# Reading the interface between a minibinder and cofilin

Target, cofilin: MSSGVQPTQECLEKFQELKTGKKLTYVIYGLSEDKRSIVVLKASEDKDFDSFVAELPEKDCRWAVYDFEFTLPGGEGVRNKLCFIVWSPDDASVKNKMIFASSKEAIRRRLDGIHTEIQATDFSEITKDALFEKATRK

Starting binder: DYNPYGGGNYTREERERLERRDRAVDRLIYEILLAAWDILSDEQFLVFFRAFQRYLRARDARRAAQ

The 66-residue binder lays two helices against cofilin. The site includes a cofilin helix bearing K95, M98, I99 and S102, a loop holding K35 and R36, and the N-terminal stretch around G4. All structures and outcomes are computed, and none is confirmed by experiment.

Each trial edits the parent sequence, meaning the best binder so far. Target residues are marked as cofilin's; all others belong to the binder.

## Trial 1: L to I at position 56

If built, would this variant beat the parent sequence at binding cofilin?

Result: Yes, according to the prediction, and the edit is kept. In helix 2, L56 only grazes cofilin M1, whereas I56 packs against it. Branching nearer the backbone may place the hydrophobic surface better.

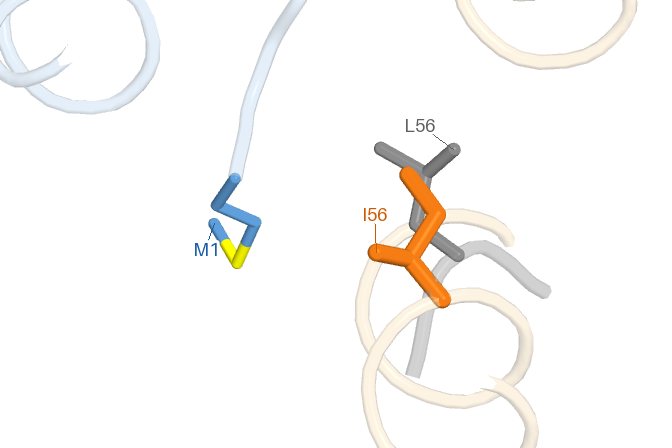
L to I at position 56 beside cofilin M1, with the old side chain gray, the new one orange and target residues blue. In every panel, a dashed line is a polar contact in that particular model; a bond that most other predictions lack is treated as absent in the text.

## Trial 2: R to E at position 27, I to V at position 56

How do these edits change binding?

Result: They are predicted to erode it. R27 in helix 1 brushes cofilin S3, G4 and Q6, but E27 has no lasting partner. The shorter V56 loses cofilin M1. Either loss could be responsible.

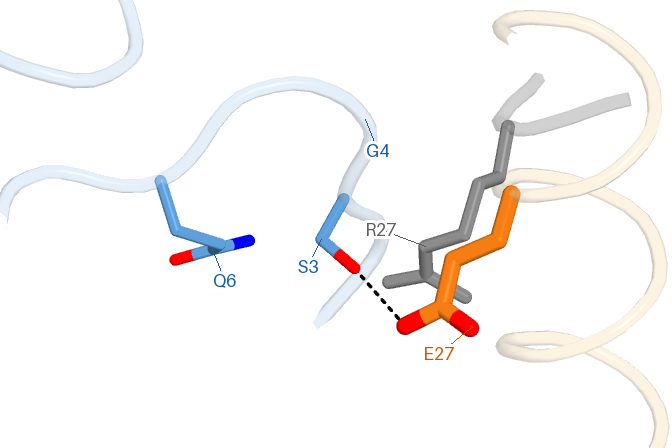
R to E at position 27, with cofilin S3, G4 and Q6.

## Trial 3: L to Y at position 40, L to W at position 46

How would you characterise the effect on binding?

Result: Unfavourable, as modelled binding suffers. Loop position 40 keeps its backbone hydrogen bond to cofilin K95, and position 46 in helix 2 still meets cofilin M98. However, D42 loses its salt bridge to cofilin K95, perhaps disturbed by the bulky rings.

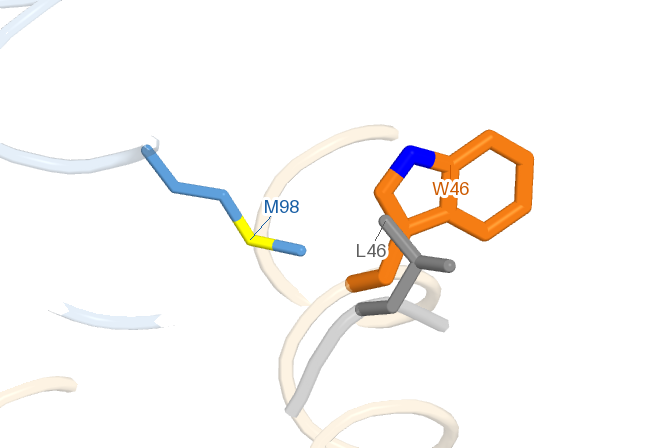
L to W at position 46, with cofilin M98.

## Trial 4: E to H at position 31, F to V at position 49

Is binding predicted to drop?

Result: Yes, steeply. In the parent sequence, E31 in helix 1 forms a salt bridge with cofilin R36, and F49 in helix 2 rests on cofilin M98 and S102. The variant lacks both that charge and that ring, and cannot be placed reliably.

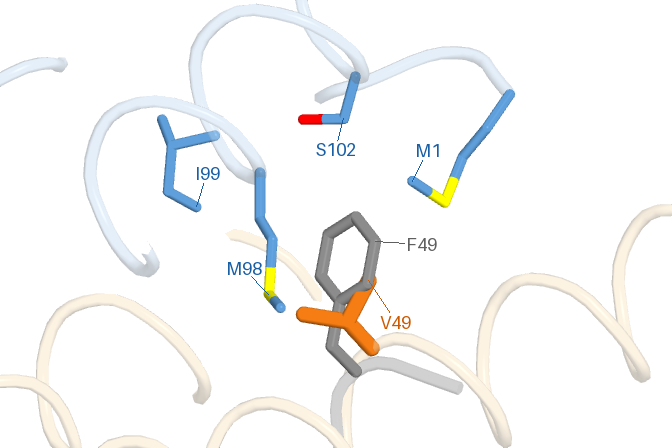
F to V at position 49, with cofilin M1, M98, I99 and S102.

## Trial 5: Y to I at position 30, L to R at position 34

Is the effect on affinity enhancing, neutral or detrimental?

Result: Strongly detrimental in the model, leaving the binding mode uncertain. In helix 1, Y30 touches cofilin G4, K35 and I99 and hydrogen-bonds to that lysine's backbone, which an isoleucine side chain cannot do. L34 lies against cofilin K35 and R36, where arginine may be repelled.

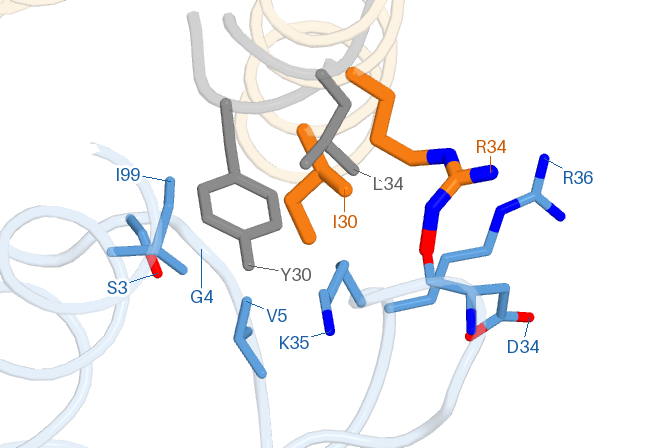
Y to I at position 30 and L to R at position 34, with cofilin G4, K35, R36 and I99.

## Trial 6: S to D at position 41, Q to L at position 53

Is this a gain-of-affinity pair?

Result: No, predicted affinity falls. Loop position 41 skims cofilin K95 either way, while position 53 in helix 2 gives up a faint contact with cofilin M1. The cost may be indirect, since D42 loses its salt bridge and I56 its packing.

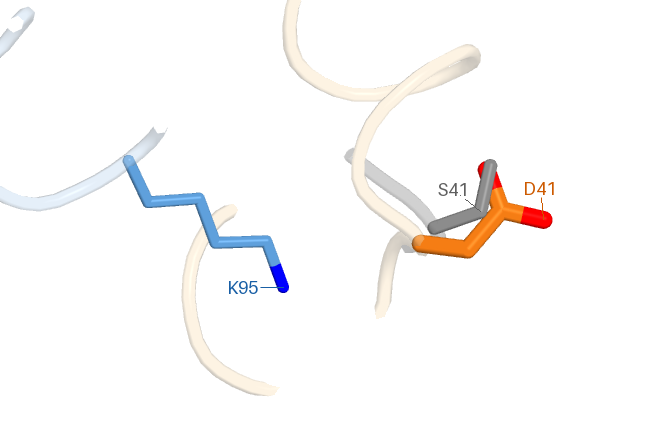
S to D at position 41, with cofilin K95.

## Trial 7: R to V at position 27, L to M at position 40

Would this variant outdo the parent sequence at binding?

Result: Probably not; it is predicted to fall short. V27 still brushes cofilin S3 and G4, and M40 keeps the backbone hydrogen bond, so local contacts explain little. Elsewhere, Y30 loses cofilin I99 and I56 loses cofilin M1.

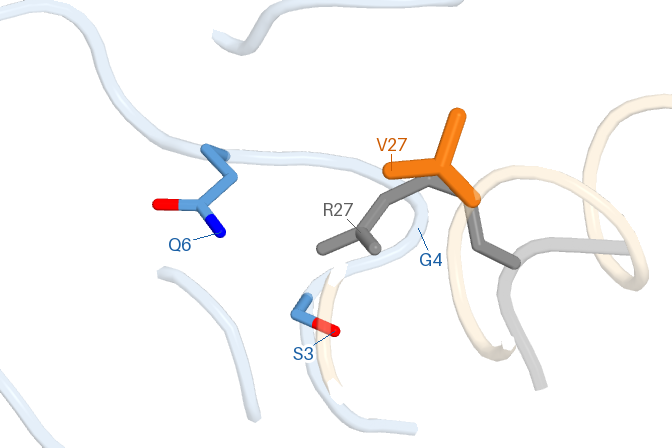
R to V at position 27, with cofilin S3, G4 and Q6.

## Trial 8: F to I at position 49

What does this edit do to binding?

Result: It severely erodes predicted binding. This edit alone leaves no dependable bound structure. Isoleucine is hydrophobic, but it is short and beta-branched, so it probably cannot reach across cofilin M98 and S102 as F49 does.

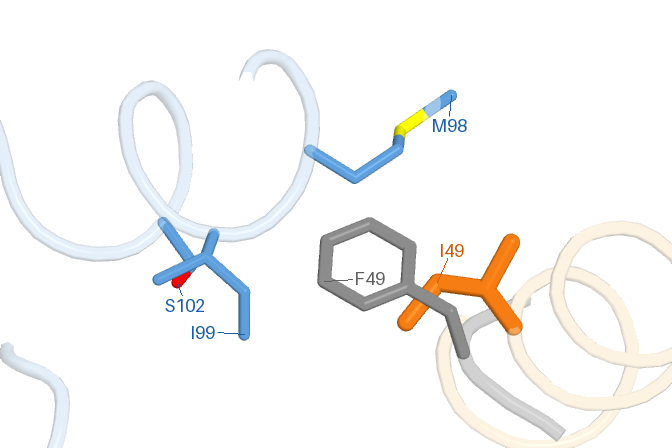
F to I at position 49, with cofilin M98, I99 and S102.

## Trial 9: Y to I at position 30, L to F at position 33

Are these edits favourable, unfavourable or neutral?

Result: Highly unfavourable for modelled binding, with no trustworthy placement. The Y30 side chain is again removed, and a ring at position 33 in helix 1 may crowd cofilin I99, where leucine fits. The two effects cannot be separated.

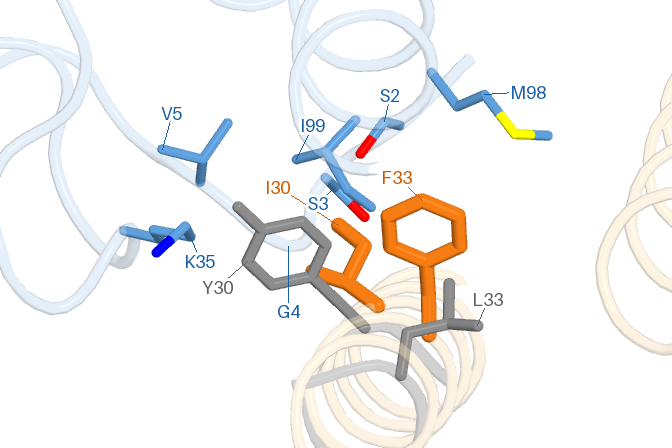
Y to I at position 30 and L to F at position 33, overlaid on the earlier pose, with cofilin G4, K35, M98 and I99.

## Trial 10: E to R at position 31, L to F at position 34

With these edits introduced, is binding expected to drop?

Result: Yes, it is expected to drop sharply, and the bound arrangement is unclear. R31 would put a positive charge where E31 pairs with cofilin R36. F34 may also fit less well than leucine against cofilin K35 and R36.

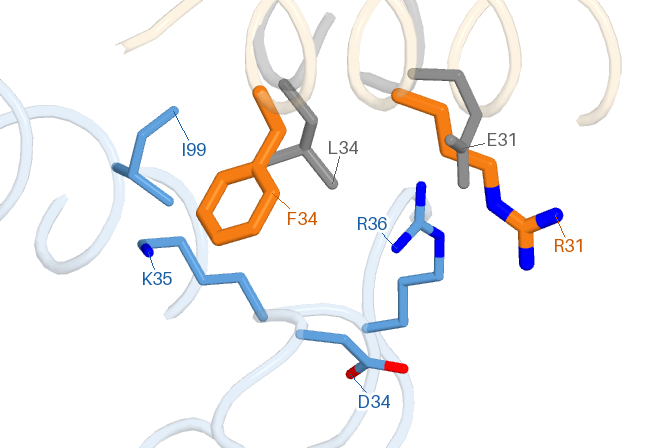
E to R at position 31 and L to F at position 34, overlaid on the earlier pose, with cofilin D34, K35, R36 and I99.

## Trial 11: L to G at position 34, F to I at position 49

How would you classify the effect on affinity?

Result: Very detrimental, by prediction, with no convincing complex. Glycine removes the side chain that meets cofilin K35 and R36, and tends to loosen helices. Yet I49 is very damaging alone, so glycine's share is unknown.

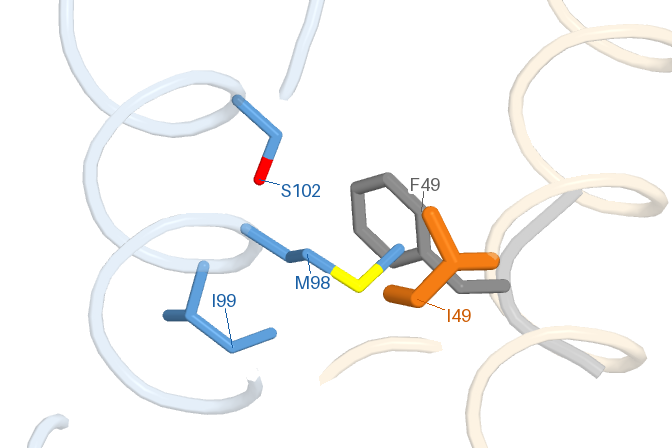
F to I at position 49, overlaid on the earlier pose, with cofilin M98, I99 and S102.

## Trial 12: L to R at position 46, F to M at position 49

Do these edits bring a gain in affinity?

Result: Yes, computed affinity improves, and both are kept. R46 and M49 maintain packing against cofilin M98, though position 49 loses cofilin S102. Long, flexible methionine may reach where isoleucine cannot. W37 gains a hydrogen bond to cofilin N96 while D42 loses its salt bridge, so the contacts offer no clear cause.

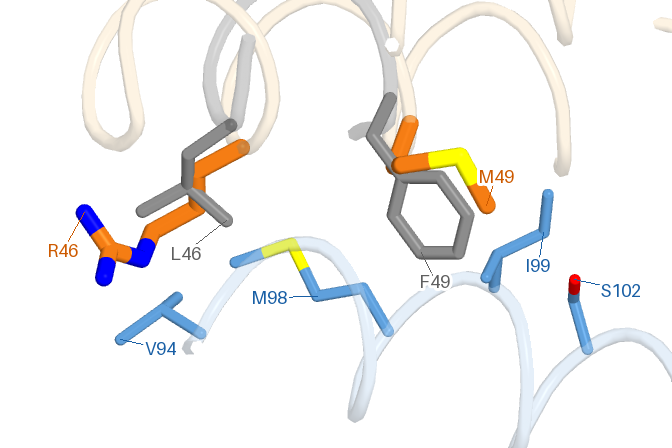
L to R at position 46 and F to M at position 49, with cofilin V94, M98, I99 and S102.

## Trial 13: F to L at position 45, M to F at position 49

If made, would this variant bind better than the parent sequence?

Result: Yes, the model expects so, and both edits carry forward. In helix 2, the smaller L45 keeps cofilin K95 but releases cofilin M98, while the restored F49 covers cofilin V94 and M98. The binder shifts, bringing Y2 into a hydrogen bond with cofilin E105 and breaking the E31 salt bridge. The gain may reflect this whole rearrangement.

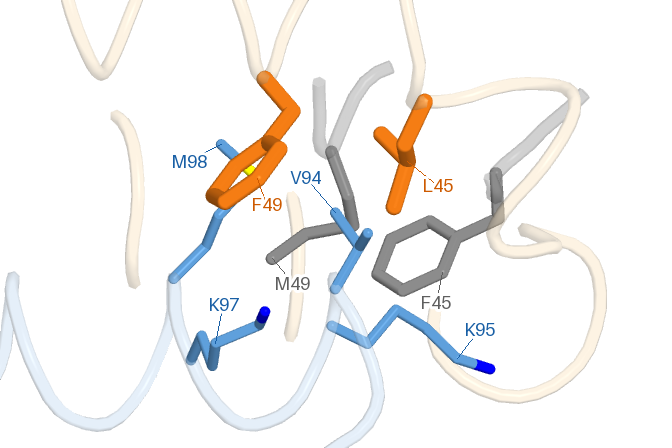
F to L at position 45 and M to F at position 49, with the old binder overlaid on the new pose beside cofilin V94, K95, K97 and M98.

## Trial 14: F to I at position 48, F to Y at position 52

Briefly, how does binding change?

Result: Predicted binding gets a boost, and both edits join the parent sequence. In helix 2, I48 meets cofilin M98 just as F48 does. Position 52 moves from cofilin M98 and A101 to cofilin A101 and S102, hydrogen-bonding to the serine's backbone. Tyrosine's hydroxyl plausibly helps, though neither edit is tested alone.

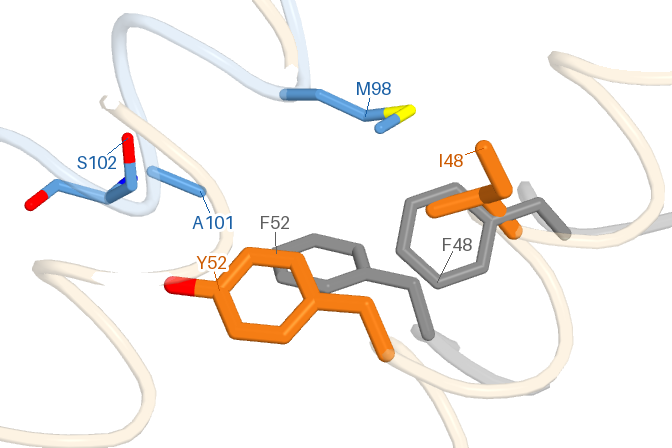
F to I at position 48 and F to Y at position 52, with cofilin M98, A101 and S102.

## Trial 15: I to L at position 29, F to V at position 49

How would you describe the effect on binding?

Result: Unfavourable; modelled binding suffers greatly, and no reliable placement emerges. In the parent sequence, I29 in helix 1 contacts cofilin S102, and F49 spans cofilin V94, K97 and M98. Valine is probably too short for that role, although L29 may contribute.

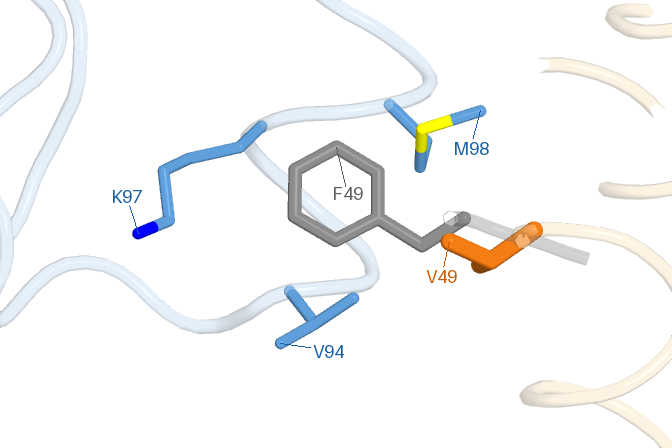
F to V at position 49, with cofilin V94, K97 and M98.

## Trial 16: L to R at position 45

Is binding predicted to drop with this edit?

Result: No, it is predicted to stay about level, and L45 is retained. R45 gives up the packing against cofilin K95. Meanwhile E31 regains cofilin R36, and W37 trades several contacts for cofilin V94 and M98, which may compensate.

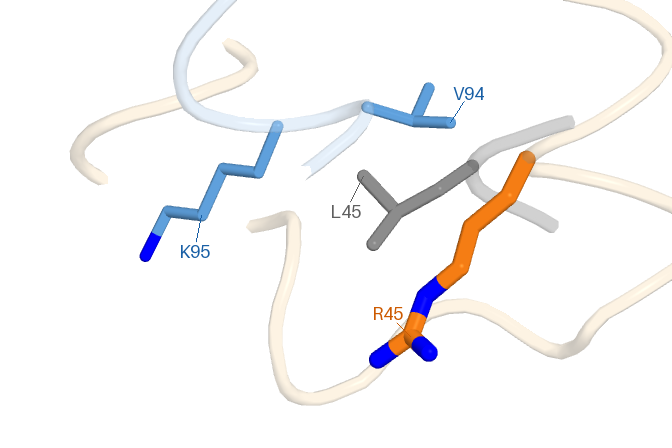
L to R at position 45, with cofilin V94 and K95.

## What cofilin wants from a binder

The best design comes from trial 14 and is predicted to bind far better than the start. It differs by L45, R46, I48, Y52 and I56.

Final binder: DYNPYGGGNYTREERERLERRDRAVDRLIYEILLAAWDILSDEQLRVIFRAYQRYIRARDARRAAQ

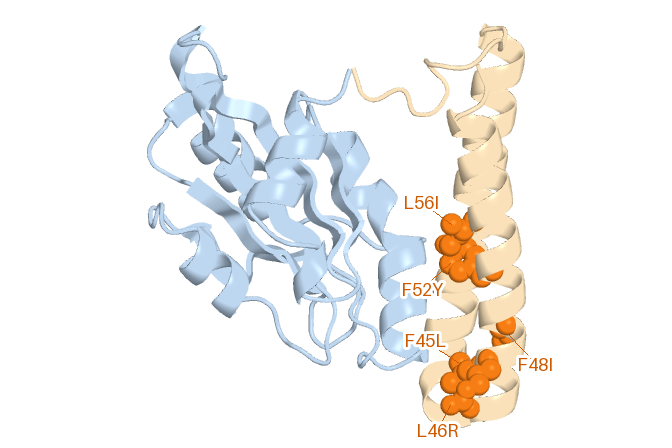
The final complex, with cofilin pale blue, the binder pale orange and side chains that differ from the start as orange spheres.

The predictions favour a hydrophobic face around cofilin M98 and I99, built from L33, W37, I48 and F49. Position 49 gives the clearest lesson: phenylalanine or methionine serves, whereas every variant with valine or isoleucine fares far worse.

Around that core, they favour tyrosines at positions 30 and 52, which combine packing with hydrogen bonds to cofilin's backbone, along with leucine at 34 and isoleucine at 56. Y2 and R63 add polar contacts with cofilin E105, and position 45 accepts leucine or arginine.

On the less certain evidence of paired edits, they argue against replacing R27 or Y30, putting large rings at positions 40 and 46, or facing cofilin K35 and R36 with positive charge at position 31 or 34.